# Mutating a minibinder against ZapA

The target is cell division protein ZapA from Falseniella ignava.

Target sequence: MHKRFRTTINGKDYVITGEKSAQHMDVVIDLLKTQLEQLHHIDPTLDTTDRCILMAINAISDSLSRENRIKQLEEEIQAIKSQNGMNFK

Starting binder, 88 residues: MSELIKKLKELFEEHGIDFDEFVSAIENVNSPSEAERALAELSSKNGNDSTKKAIFVLGYAVYLFMRQGDEEQAELFFILLQMVLDDS

Modelled complex:
């Protein structure tokens, strides 16, 4: 299901498309705005461009790190199964 | 090709950046350190001014989340990219 959602950031209107509910998108957009504000409070010398870049770097790093942790855990589980013959019901 | 990725490609081309080369640089990245290297290589080839950095880093986020099936996050980072370019 393809829906359109409007938001205003820095006085300009943007349209987002997505499959989630309007309530979900409102939460996600509010989280985004909150993260931008938090970066401003932590380092007021960052302009908007730098804050957006930093948010993206953090999101990329977190996503790749989570994928690596999942892969590592999957490998550990497989090794345990191979070595110990786990009893599952 | 998704509408969002098509828009991203158009943005790259408007700024003189080869989108296919961008995708090739990041498609096999599996860690934050590899991502840093890929972004540094893109800057070396295309320039490292604030606008180019925003395009590479925010565009990377858009592409990554689209590949993960998280279209909502991808759209949000595309909005951030548009906002940065509108202000530049």

All structures and binding effects here are computed estimates, and confirming them would take experiments.

## Step 1: S50K

What happens when a lysine replaces S50 in binder helix 4?

Prediction: The modelled interaction is about as strong as before. Serine only grazes target T49 and I53, while lysine rests against T49 and forms salt bridges with D47 and D50. The charges match, but the cost of displacing water may cancel the benefit. The starting design remains the incumbent.

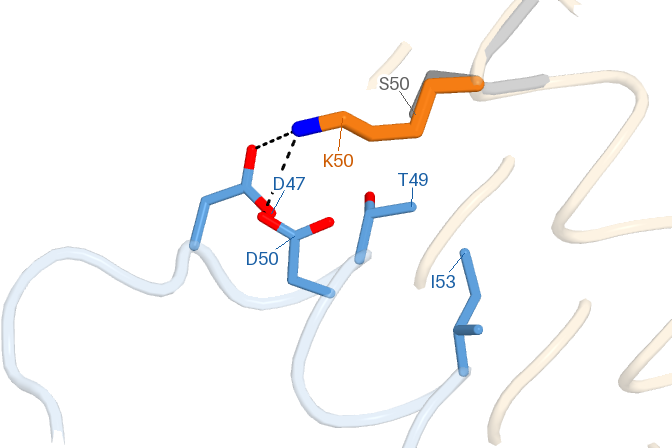
S50K is shown with the old side chain in gray, the new one in orange, and target D47, T49, D50 and I53 in blue. Each close-up shows one of several predicted models, with close polar atoms joined by dashes; the text counts only contacts that most of the models share.

## Step 2: S31Y

How does an aromatic ring fare at binder loop position 31?

Prediction: It scores level with the incumbent and is dropped. Serine brushes target L64 and N68, whereas tyrosine lies against N68. Binder D87 also gains a salt bridge to target K12, without evident benefit.

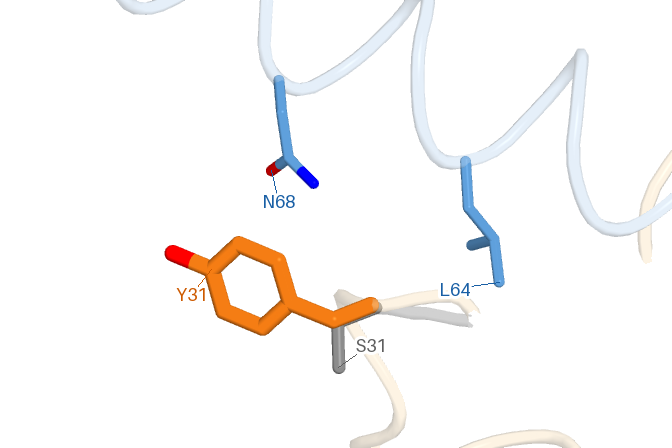
S31Y is shown near target L64 and N68.

## Step 3: K7R, N30T and S50K

What follows from combining K7R in binder helix 1, N30T in a loop and S50K?

Prediction: The modelled interaction gets stronger, and this design becomes the incumbent. K7 has no stable contact, but arginine, with more hydrogen-bond donors, bonds to target T17, including its backbone, and touches H2. T30 preserves the backbone hydrogen bond to target N68, and K50 again pairs with D47 and D50.

Helix 5 contacts shift too: binder I79 gains target M25 and L32, and binder E75 bonds to H24, while binder E72 loses E19, K20 and M25. S50K alone was neutral, but the source of the gain is not isolated.

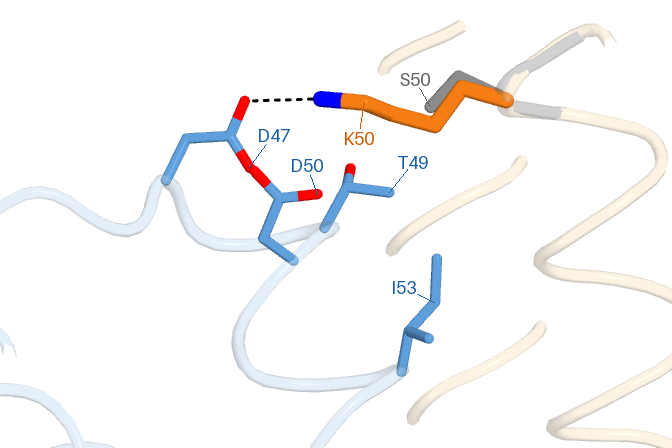
S50K is shown near target D47, T49, D50 and I53, with the old binder superposed on the new pose.

## Step 4: Y60F

What does removing the hydroxyl from Y60 in binder helix 4 do?

Prediction: The design scores about the same, so the tyrosine stays. Either ring sits against target I60, suggesting that the hydroxyl contributes little.

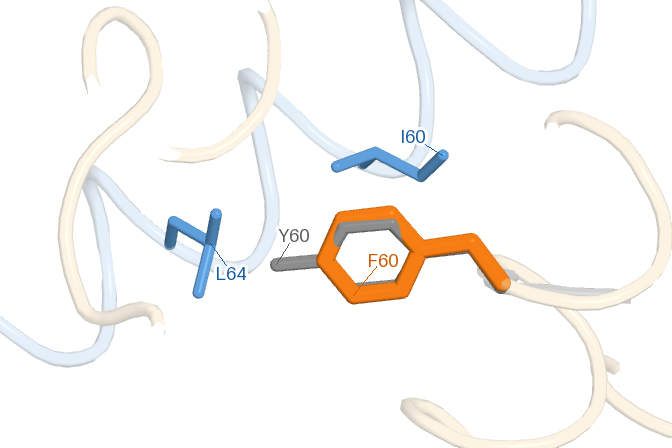
Y60F is shown beside target I60 and L64.

## Step 5: V57W, I79W and Q82M

How do tryptophans in binder helices 4 and 5 fare alongside a methionine at 82?

Prediction: This is expected to be a weaker binder, and the incumbent stands. W57 keeps target I53 but trades A56 for I57 and I60. W79 keeps I16 and L32 and reaches I9, giving up M25 and V28. M82 loses the glutamine's contact with target I16 and its hydrogen bonds to T17. Crowding by the rings or the lost polar bonds could be responsible.

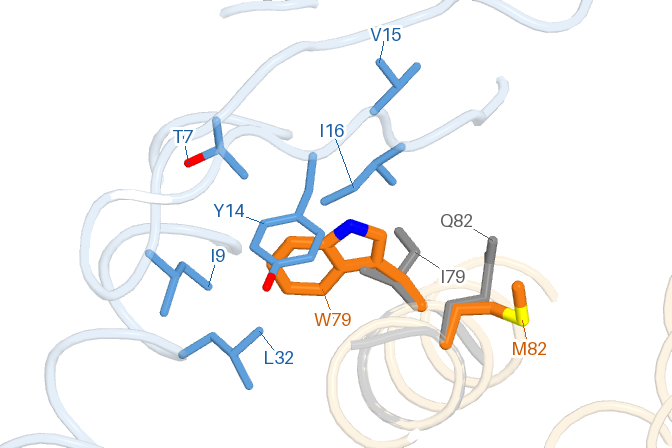
I79W and Q82M are shown near target T7, I9, Y14, V15, I16 and L32, with the old binder superposed on the new pose.

## Step 6: E75S

What if E75 in binder helix 5 becomes a small, uncharged serine?

Prediction: The modelled strength hardly changes, and the mutation is set aside. The glutamate's salt bridge to target K20 and hydrogen bond to H24 give way to contact with I16 and hydrogen bonds to T17. Binder E71 now bonds to target H2 and T17, while binder R7 loses both. These polar partners appear interchangeable.

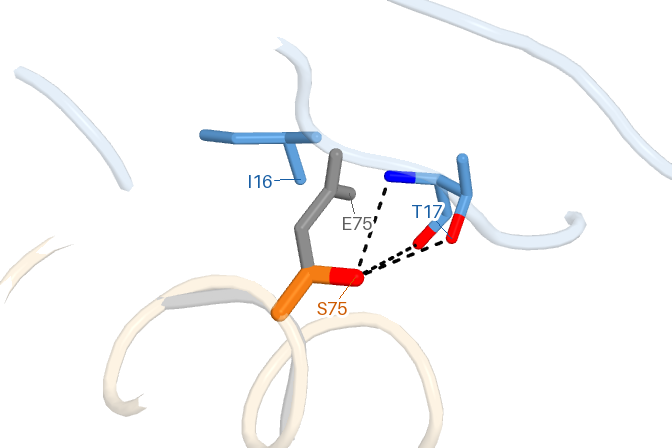
E75S is shown near target I16 and T17, with the old binder superposed on the new pose.

## Step 7: R7H, F77I and V84H

What is the effect of R7H in binder helix 1 with F77I and V84H in helix 5?

Prediction: The design scores far below the incumbent and is discarded. No reliable bound arrangement emerges, so only the old contacts can be read. In the incumbent, R7 bonds to target T17, F77 covers M55, A56 and A59, and V84 meets T49 and C52. Losing the aromatic surface or burying a polar histidine could be costly, but no single mutation can be blamed.

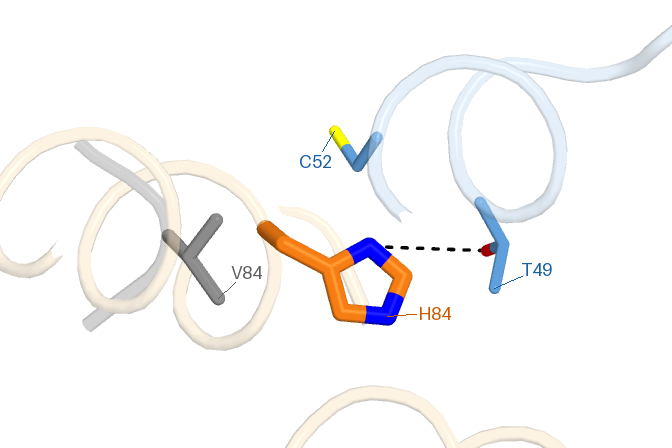
V84H is shown with target T49 and C52.

## Step 8: M83I

How does a branched isoleucine compare with M83 in binder helix 5?

Prediction: It is expected to be a stronger binder and becomes the incumbent. Both side chains touch target I9 and Y14, and isoleucine adds I16. Its stiffer shape may fit these hydrophobic strand residues more snugly.

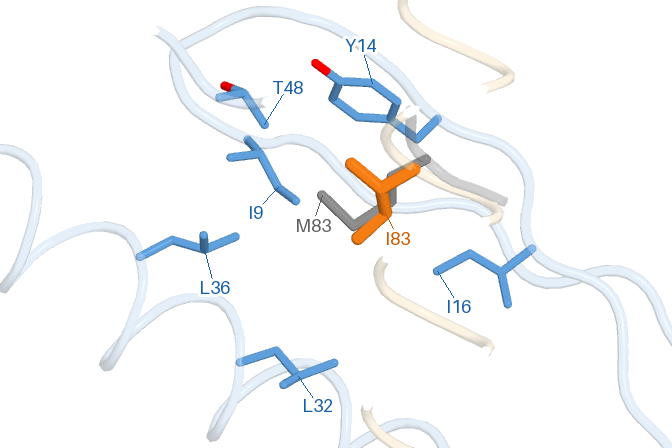
M83I is shown among target I9, Y14, I16, L32, L36 and T48.

## Step 9: L64I

What comes of exchanging L64 in binder helix 4 for its isomer?

Prediction: The two designs score alike, and leucine is retained. Isoleucine keeps contact with target L64 but loses I60, apparently at little cost.

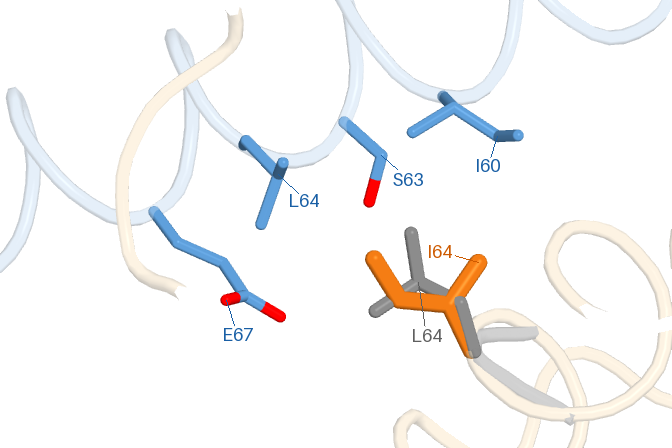
L64I is shown near target I60, S63, L64 and E67.

## Step 10: E75N

What does a neutral amide do at binder position 75?

Prediction: The modelled interaction is essentially unchanged, so glutamate stays. Asparagine gives up target K20 and H24 and only skims M25. As with serine, losing the salt bridge seems to matter little.

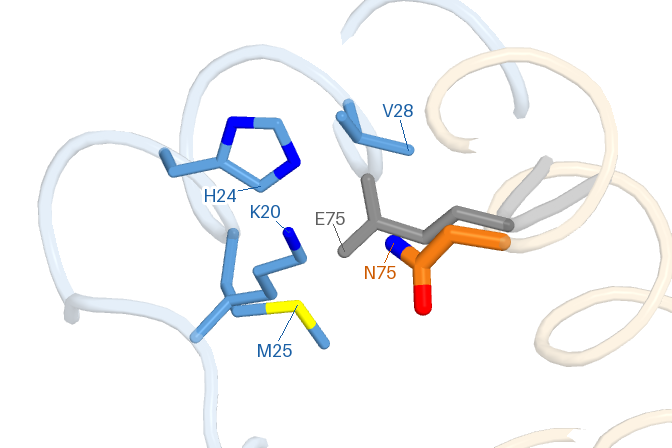
E75N is shown near target K20, H24, M25 and V28.

## Step 11: L80V

What happens when L80 in binder helix 5 is shortened to valine?

Prediction: It scores on a par with the incumbent and is not kept. Valine still reaches target L32, C52 and M55. Binder K50 loses target D47, T49 and D50, another sign that those contacts are dispensable.

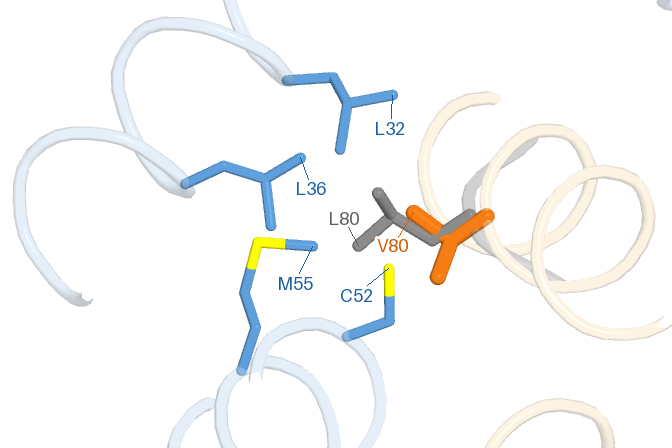
L80V is shown among target L32, L36, C52 and M55.

## Step 12: V29T, S31A and Y60S

How do the binder loop mutations V29T and S31A fare with Y60S in helix 4?

Prediction: The modelled interaction gets much weaker, and all are rejected. Positions 29 and 31 touch target L64 only lightly before and after, and S60 still meets target I60. Binder F65 loses target S63, while binder Q68 gains contacts with S63 and R66. These shifts hardly explain so large a drop. Losing the ring's hydrophobic bulk is a plausible cause, but is not tested alone.

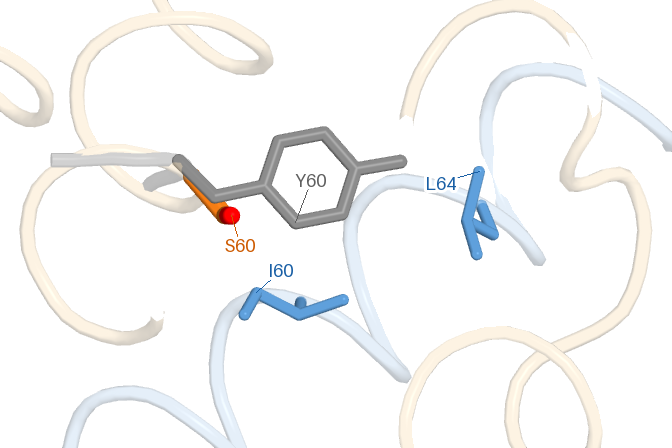
Y60S is shown beside target I60 and L64.

## Step 13: L76M

What does an unbranched methionine do in place of L76 in binder helix 5?

Prediction: The design scores above the incumbent and replaces it. Leucine touches target V28 and L32, and methionine extends this to L31, Q35 and M55. Its long, flexible chain probably fills the space between the target helices better. The gain comes despite binder I83 losing target I16 and binder D86 losing a hydrogen bond to the backbone of target V15.

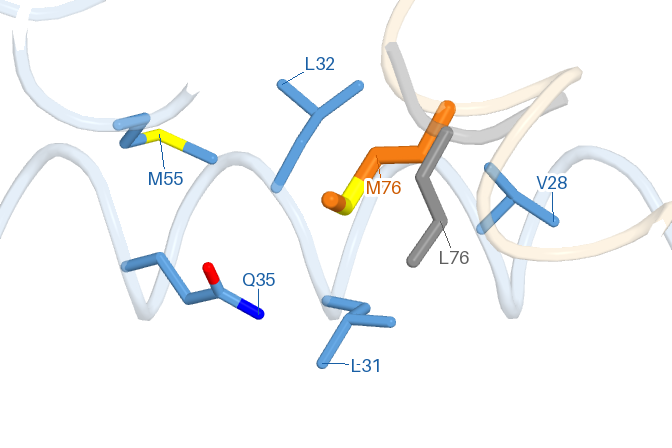
L76M is shown among target V28, L31, L32, Q35 and M55.

## Step 14: Y60L, I79V and D86Q

What results from Y60L in binder helix 4 with I79V and D86Q in helix 5?

Prediction: This is expected to bind about as well as the incumbent, which stays. L60 maintains contact with target I60, so a ring seems unnecessary there. V79 keeps target I16 and L32 but loses M25 and V28. Q86 stays against target Y14 and adds hydrogen bonds involving the backbone at K12 and V15. Gains and losses may offset each other.

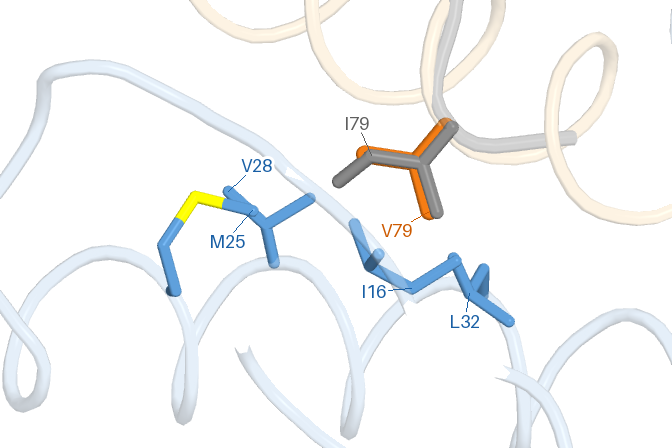
I79V is shown near target I16, M25, V28 and L32.

## Step 15: K50H

How does histidine compare with lysine at binder position 50?

Prediction: The modelled interaction holds steady, and lysine remains. A hydrogen bond to target D50 replaces the salt bridges to D47 and D50 and the contact with T49. Serine, lysine and histidine all seem acceptable here.

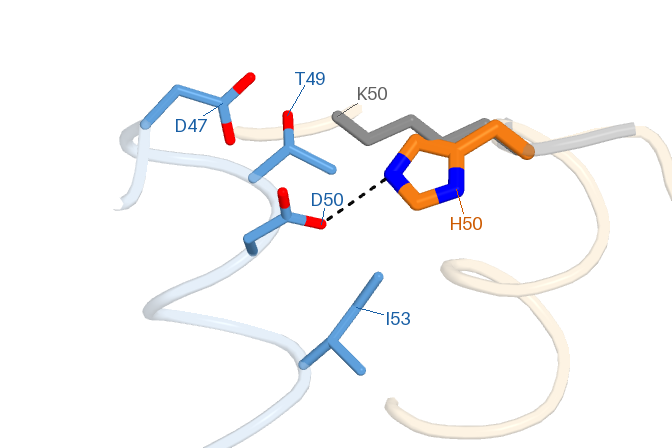
K50H is shown near target D47, T49, D50 and I53.

## Step 16: I83V

What does trimming a carbon from binder I83 do?

Prediction: The modelled interaction gets weaker, so isoleucine stays. Both residues touch target I9 and Y14, so the partners alone do not explain it. Since methionine also trails isoleucine, the site may need both branching and sufficient volume.

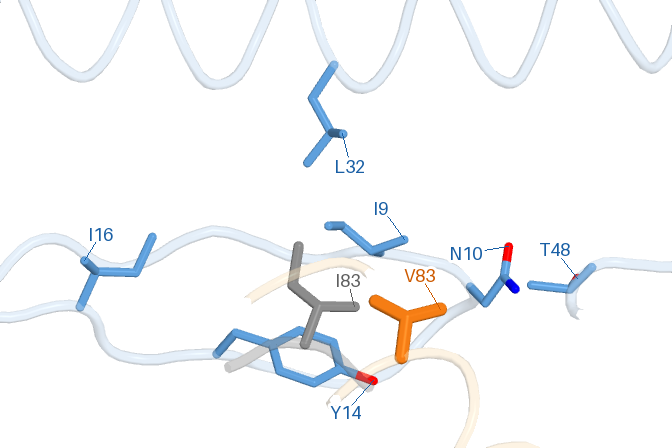
I83V is shown among target I9, N10, Y14, I16, L32 and T48.

## The final design

The best design is the incumbent from step 13, carrying K7R, N30T, S50K, L76M and M83I. It is expected to be a much stronger binder than the start, and its interface is predicted with confidence.

Final sequence: MSELIKRLKELFEEHGIDFDEFVSAIENVTSPSEAERALAELSSKNGNDKTKKAIFVLGYAVYLFMRQGDEEQAEMFFILLQIVLDDS

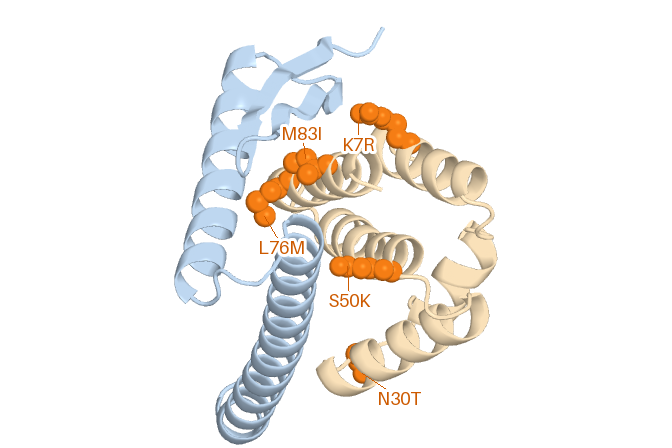
The final complex shows the target in pale blue, the binder in pale orange and the mutated side chains as orange spheres.

## What this target wants

The predictions favor well-fitted hydrophobic side chains along binder helices 4 and 5. The clearest preferences are methionine at 76, reaching target V28, L31, L32, Q35 and M55, and isoleucine at 83, against target I9 and Y14. Binder V57, F77, I79, L80 and V84 complete this hydrophobic face. Binder position 60 accepts tyrosine, phenylalanine or, among other changes, leucine against target I60.

Around that core, the best model has binder R7 and Q82 bonding to target T17, though neither is tested alone. Salt bridges from binder positions 50 and 75 bring little predicted benefit.

The predictions argue against valine at 83. They also disfavor, only as combinations, tryptophans at 57 and 79 with Q82M, histidines at 7 and 84 with F77I, and Y60S with V29T and S31A.